# Minibinder variants against an Acidimicrobiia pyridoxamine 5'-phosphate oxidase family protein

The target was a pyridoxamine 5'-phosphate oxidase family protein from an Acidimicrobiia bacterium.

Target sequence: MTWDDFVQGARQVSWLVFVGTSQPNGRPHVAPVAPGFTDHTIWFATRTGSRKFRNLSENPMVAFHWPVGGTEGPGELFARGRAKLHTALEDRQRLWSAGVLPYDLAGFFGSPETPDLAFVETAVEHASILGPDFQRRTYRP

Starting binder sequence: MRGRVLRAFMKSPGYKELARNMSLVLGLDYERTRRALKAFMEGEASEELKRILEEYARALARRMFSS

Predicted complex (target, then binder):
Amino acid sequence: MTWDDFVQGARQVSWLVFVGTSQPNGRPHVAPVAPGFTDHTIWFATRTGSRKFRNLSENPMVAFHWPVGGTEGPGELFARGRAKLHTALEDRQRLWSAGVLPYDLAGFFGSPETPDLAFVETAVEHASILGPDFQRRTYRP
Amino acid sequence: MRGRVLRAFMKSPGYKELARNMSLVLGLDYERTRRALKAFMEGEASEELKRILEEYARALARRMFSS
């Protein structure tokens, strides 16, 4: 399975994905995000005060699970990888302009100069689709 | 700016997620909820419905960006 095959499946299922992160004491945290996709990469935006941002600043390991239970598209989608956090103004401006996310950031954050805006760049290490035929297809970079 | 967050959802595929969740809150089926959201964007929703939709959209955005 190619990366583009995975991305096509993910976009068919939902605009949102559930992102899992780990607190320093091992406590799991899960929250919804609207992901963007570039080559081998899952992007999302968050505020630097969020639990998921603080978790990723201590432990970059991250996982994503798409919602299940629709009648359309593939059955189960999962991805995991390592996060890189972008908080510098120059990086926020560049990533804002690059359009890596599937929505109008201005509606949610106002501008790239908003001081608590962060972009999360996940380098995907593994992704999989469990199809309706119960066959698992995998992606690895 | 009132309604900014709700409008951001409506300009994206995220309106579908908003509609699914609001159908449970409003006691309406999904298609009726979707039409109510469209009526809001066309300026036809009551002030009470506008306030409810705005509050829910802000709550979802908090989960997405602040939690």

All structures and outcomes described here were computed predictions, not laboratory measurements.

## 1. R4K, R63K and M64Q

Combining R4K, R63K and M64Q gave a variant that scored far below the starting design, which served as the reference. Binder R4 and R63 had hydrogen-bonded to the backbone of target G107 and V30, respectively, while binder M64 lay against target W15, L16 and P32. The variant could not be placed reliably on the target. Glutamine may have been too polar for that hydrophobic patch, or the shorter lysines may have missed the backbone, but the effects could not be separated.

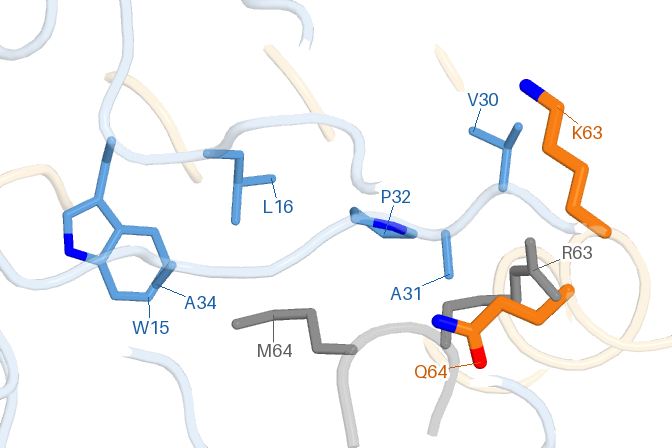
Binder R63K and M64Q, overlaid on the reference pose near target W15, L16, V30 and P32, with old side chains in gray, new ones in orange and target residues in blue. In every panel, a dashed line is a polar contact in that particular model; the text counts only contacts that most of the models share.

## 2. A8S, R63L and F65Q

With A8S, R63L and F65Q, the binder was predicted to bind far more weakly than the reference, and its position became uncertain. Binder A8 had rested against target G107 and F108, and binder F65 had sat among target Y103, F108 and F109. Both positions turned polar, while leucine could not reproduce the hydrogen bond of binder R63. Losing the aromatic ring was a plausible cause, though not an isolated one.

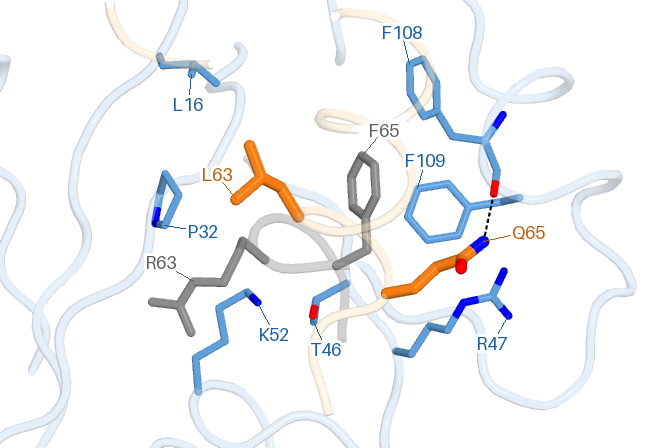
Binder F65Q and R63L near target P32, T46, R47, F108 and F109.

## 3. E17V, F65Y and S67T

E17V, F65Y and S67T together were expected to reduce affinity sharply, leaving no dependable model of the complex. In the reference, binder E17 hydrogen-bonded to target S14 and touched L16, and the backbone of binder S67 bonded to target K52. Valine lacked the polar group of E17, and tyrosine added a hydroxyl to a ring surrounded by aromatic residues. Either could have contributed.

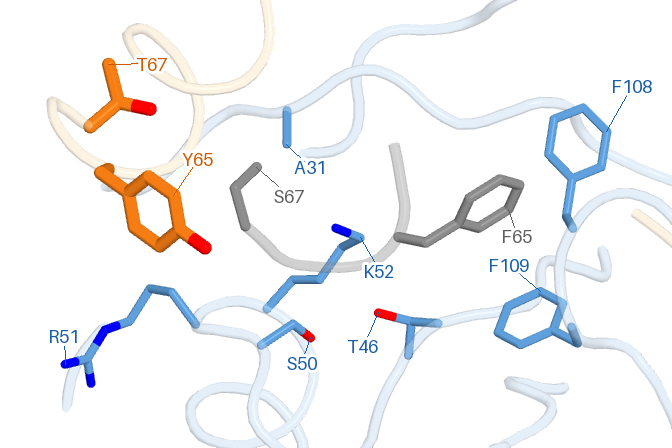
Binder F65Y and S67T, overlaid on the reference pose near target T46, K52, F108 and F109.

## 4. R4W, A8L and E17M

The variant carrying R4W, A8L and E17M scored far below the reference. Binder R4 and A8, a turn apart on the first helix, had both met target G107, and their bulky replacements may have crowded that stretch. Methionine also gave up the glutamate that had bonded to target S14. Without a trustworthy bound structure, these remained possibilities.

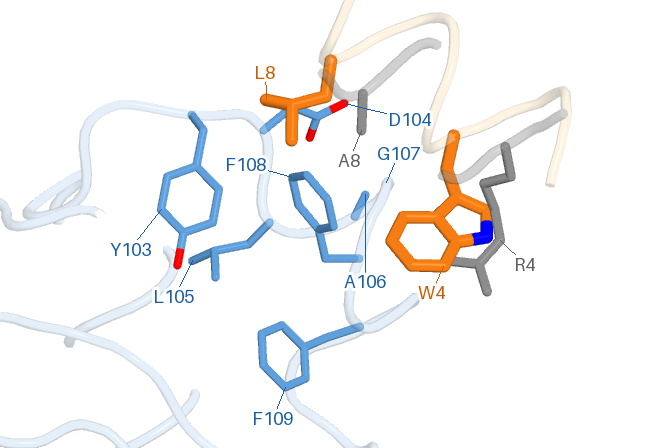
Binder R4W and A8L, overlaid on the reference pose beside target Y103 through F109.

## 5. F65W

F65W alone was predicted to bind far more weakly, with no reliable placement. Binder F65, in the fourth helix, had done double duty: its ring nestled against target Y103, F108 and F109, while its backbone hydrogen-bonded to target T46 and R47. Tryptophan was still aromatic, but its larger ring system probably could not fit with the backbone held in place.

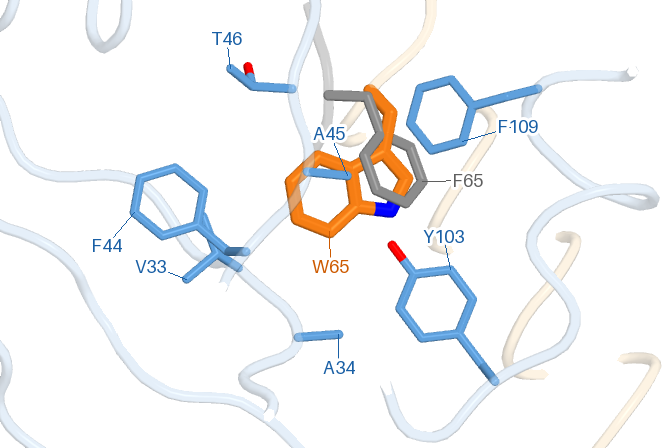
Binder F65W near target V33, A45, T46, Y103 and F109.

## 6. F9I

A large loss of affinity was expected for F9I. Binder F9, on the first helix, had bridged target W15 and F108, and the variant had no well-defined binding mode. Isoleucine kept the position hydrophobic, but a shorter, branched side chain may have been unable to span both aromatic rings as flat phenylalanine did.

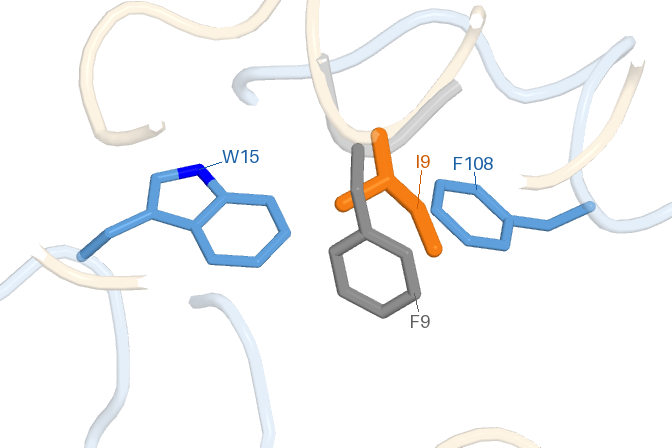
Binder F9I, overlaid on the reference pose with target W15 and F108.

## 7. A8H, F9L and M64R

A8H, F9L and M64R jointly scored far below the reference and could not be positioned with confidence. Histidine added bulk where binder A8 had met target G107 and F108, and leucine removed the ring that had touched target W15 and F108. Arginine brought a charge to the hydrophobic patch occupied by binder M64. The result agreed with F9I, but any of the three could have been responsible.

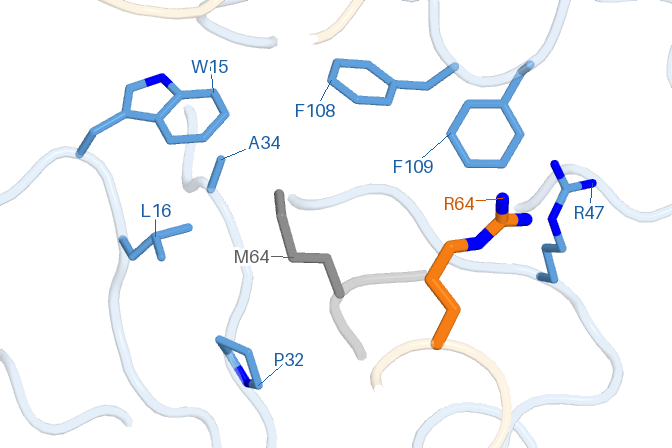
Binder M64R, overlaid on the reference pose near target W15, L16, P32 and A34.

## 8. F65Y

On its own, F65Y was expected to reduce affinity greatly, and the binding mode was again unresolved. The only addition was a hydroxyl on the ring that had contacted target Y103, F108 and F109. The site may have offered it neither room nor a hydrogen-bond partner. This replacement was therefore enough to explain variant 3, although E17V and S67T were not thereby shown to be harmless.

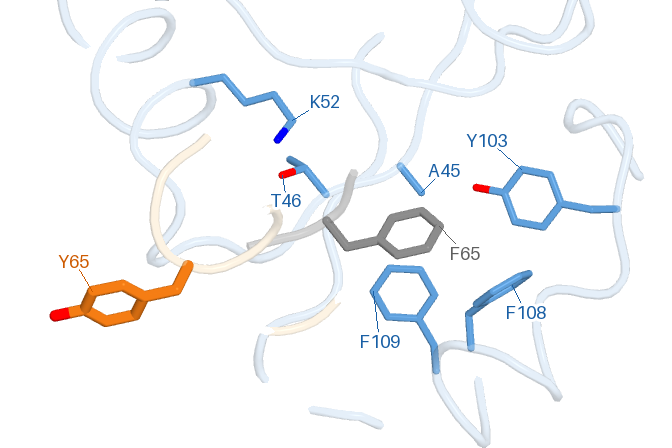
Binder F65Y, overlaid on the reference pose near target A45, T46, Y103, F108 and F109.

## 9. A8G

The A8G variant was predicted to bind more weakly than the reference. Alanine had touched target G107 and F108, whereas glycine made no lasting contact. Binder P13 also lost target W15 and binder E17 lost target L16, while binder M64 picked up target A34. The alanine methyl probably filled a small gap, and flexible glycine may also have loosened the first helix.

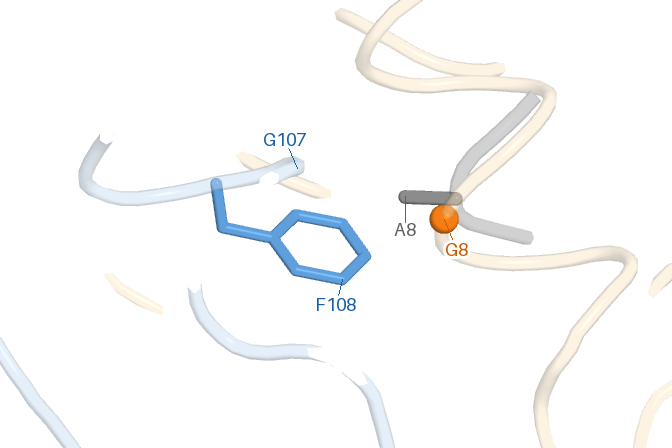
Binder A8G beside target G107 and F108.

## 10. R63M

R63M scored about level with the reference and was not carried forward. Methionine kept the contact that binder R63 had made with target P32 but lost its hydrogen bond to the backbone of target V30. That bond and the positive charge thus appeared dispensable, which cast suspicion on the other replacements in variants 1 and 2.

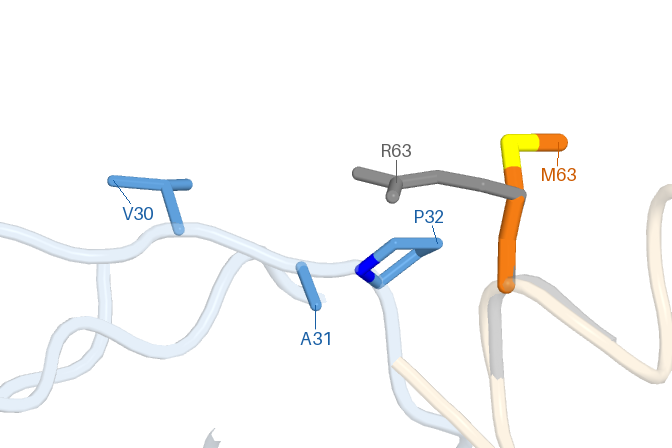
Binder R63M beside target V30, A31 and P32.

## 11. A61P

Predicted binding was far weaker with A61P, and no convincing complex emerged. Binder A61 had touched target F108 from the fourth helix, one turn before binder F65. Proline lacks the backbone NH that a helix needs for hydrogen bonding, so it probably distorted the segment presenting M64 and F65 to the target.

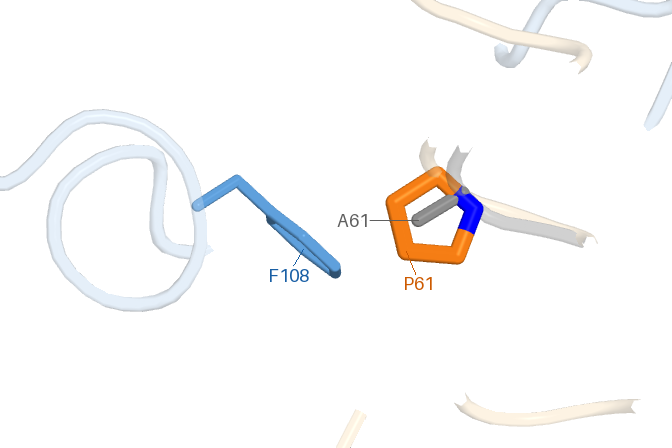
Binder A61P beside target F108.

## 12. S67A

S67A left the expected affinity essentially unchanged, so serine was retained. This last residue of the binder hydrogen-bonded to target K52 through its backbone, and alanine did the same. The serine hydroxyl seemed to add little.

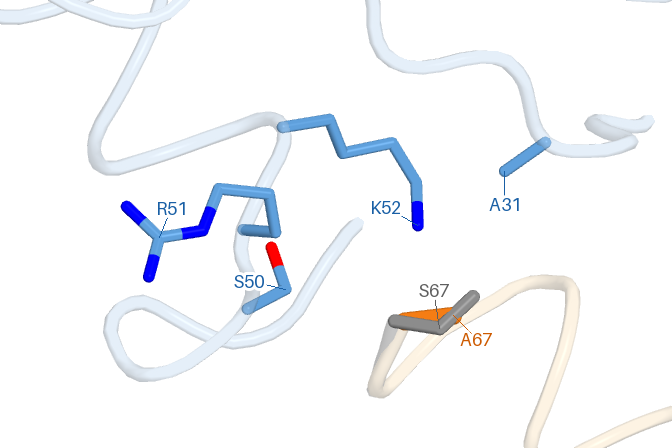
Binder S67A near target A31, S50, R51 and K52.

## 13. E17L

E17L scored below the reference. Leucine, in the binder's second helix, still touched target L16 but could not form the hydrogen bond that glutamate had made to target S14. A new backbone-to-backbone bond between binder S67 and target K52 did not make up the difference. A polar group appeared useful beside this target loop.

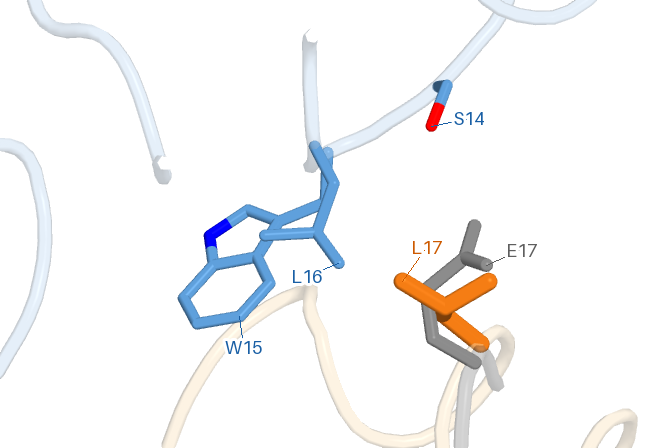
Binder E17L beside target S14, W15 and L16.

## 14. F65L

The binder with F65L was predicted to bind far more weakly, and its placement was unreliable. Leucine was hydrophobic but offered no flat ring to target Y103, F108 and F109. Together with F65W and F65Y, this suggested a site closely matched to phenylalanine in both size and shape.

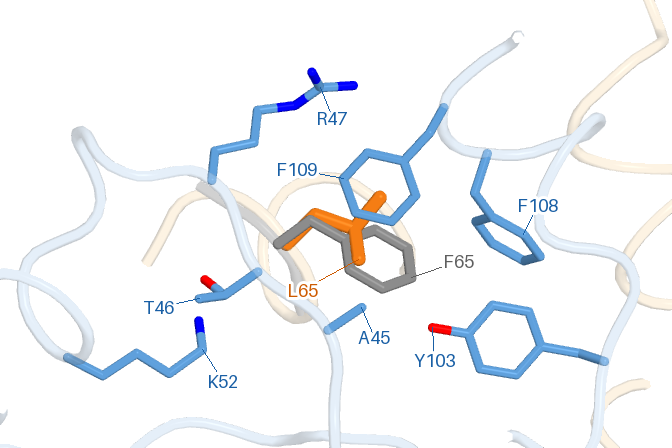
Binder F65L near target T46, R47, Y103, F108 and F109.

## 15. R4P, E17R and F65Y

A steep fall in affinity was expected from R4P, E17R and F65Y, which gave no credible bound arrangement. Proline removed the binder arginine that had bonded to target G107, and E17R reversed the charge beside target S14. Because F65Y alone had already scored far below the reference, little could be learned about the other two.

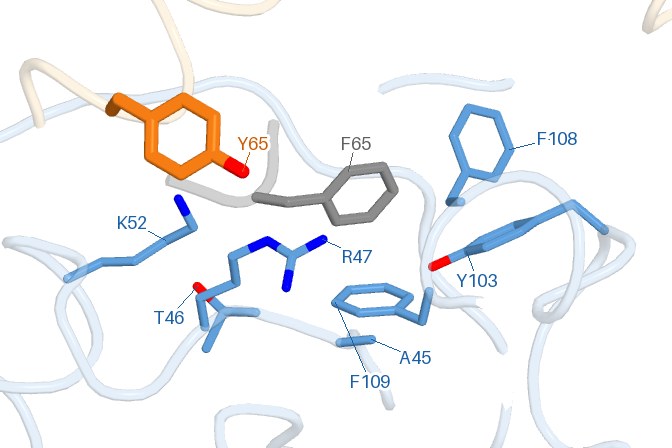
Binder F65Y, overlaid on the reference pose near target T46, R47, Y103, F108 and F109.

## 16. N21V, R63E and M64I

The combination of N21V, R63E and M64I was predicted to bind more tightly and became the new reference. Binder I64 touched target L16 and V33, where methionine had touched W15, L16 and P32, and it kept the backbone bond to target K52. Binder E63 lost the bond to target V30 and only grazed P32 and K52. Binder position 21 made no persistent contact as either asparagine or valine.

Isoleucine kept position 64 hydrophobic, unlike the earlier glutamine and arginine, and glutamate may have suited the nearby positive charge of target K52. No single replacement could be credited.

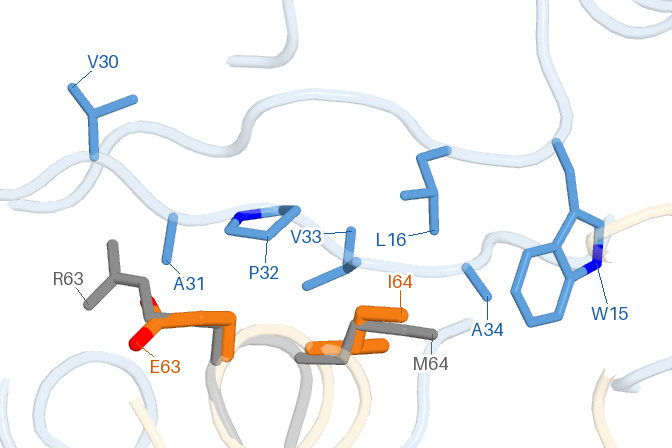
Binder M64I and R63E near target W15, L16, V30, P32 and V33.

## 17. P13I

Added to the new reference, P13I was expected to enhance affinity greatly and was kept. Isoleucine lay against target W15, as proline had, from the loop between the binder's first two helices. The contact changes came elsewhere. Binder S12 gained a hydrogen bond to the backbone of target D104, binder V21 reached target L16, and binder L24 met target P67. Binder E17 and I64 both lost touch with target L16.

Removing the rigid proline may have let the helices settle differently, while isoleucine kept a hydrophobic surface against W15.

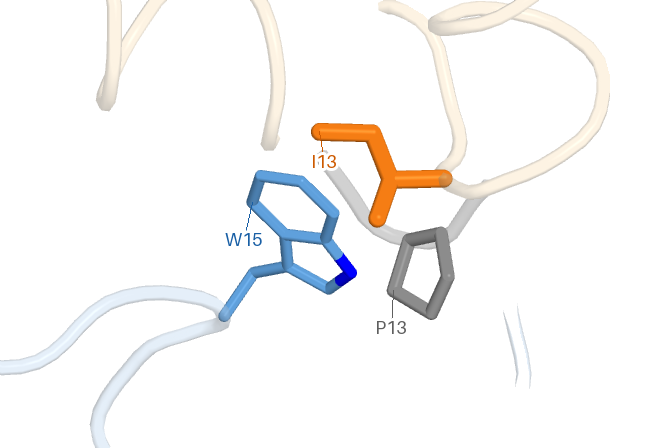
Binder P13I beside target W15.

## The final design and what the target favored

The best design carried P13I, N21V, R63E and M64I. It scored far above the starting design, and its interface was predicted with confidence.

Final binder sequence: MRGRVLRAFMKSIGYKELARVMSLVLGLDYERTRRALKAFMEGEASEELKRILEEYARALAREIFSS

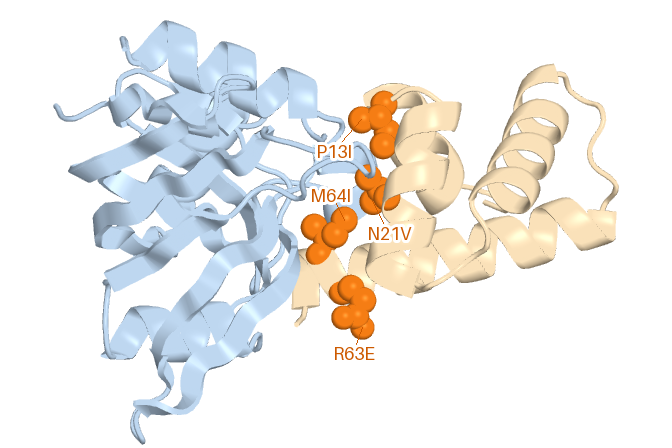
The final complex, with the target in pale blue, the binder in pale orange and side chains that differed from the start as orange spheres.

The predictions favored a hydrophobic interface built around the target's aromatic residues. Binder position 65 called for phenylalanine, which finally lay against target A45, Y103, F108 and F109 while its backbone bonded to T46 and R47. Phenylalanine was also preferred at binder position 9, between target W15 and F108. Alanine suited binder positions 8 and 61, which joined binder V5 around target F108.

Isoleucine was favored over proline at binder position 13, beside target W15. A hydrophobic residue appeared to suit binder position 64, next to target P32 and V33, although it was never varied alone. Binder V21, L24 and V25 extended the nonpolar surface to target L16, P67 and P32, respectively.

Among the polar residues, glutamate was preferred to leucine at binder position 17, where it ended up bonded to the backbone of target W15. Binder R4 bonded to the backbone of target G107, and binder K11 and S12 engaged target D104 through a salt bridge and a hydrogen bond, but none of these was tested singly. Binder positions 63 and 67 tolerated some change.

The predictions argued against tryptophan, tyrosine or leucine at binder position 65, isoleucine at 9, glycine at 8 and proline at 61. Bulky residues at 8 and polar or charged ones at 64 also looked unfavorable, though only in combination with other replacements.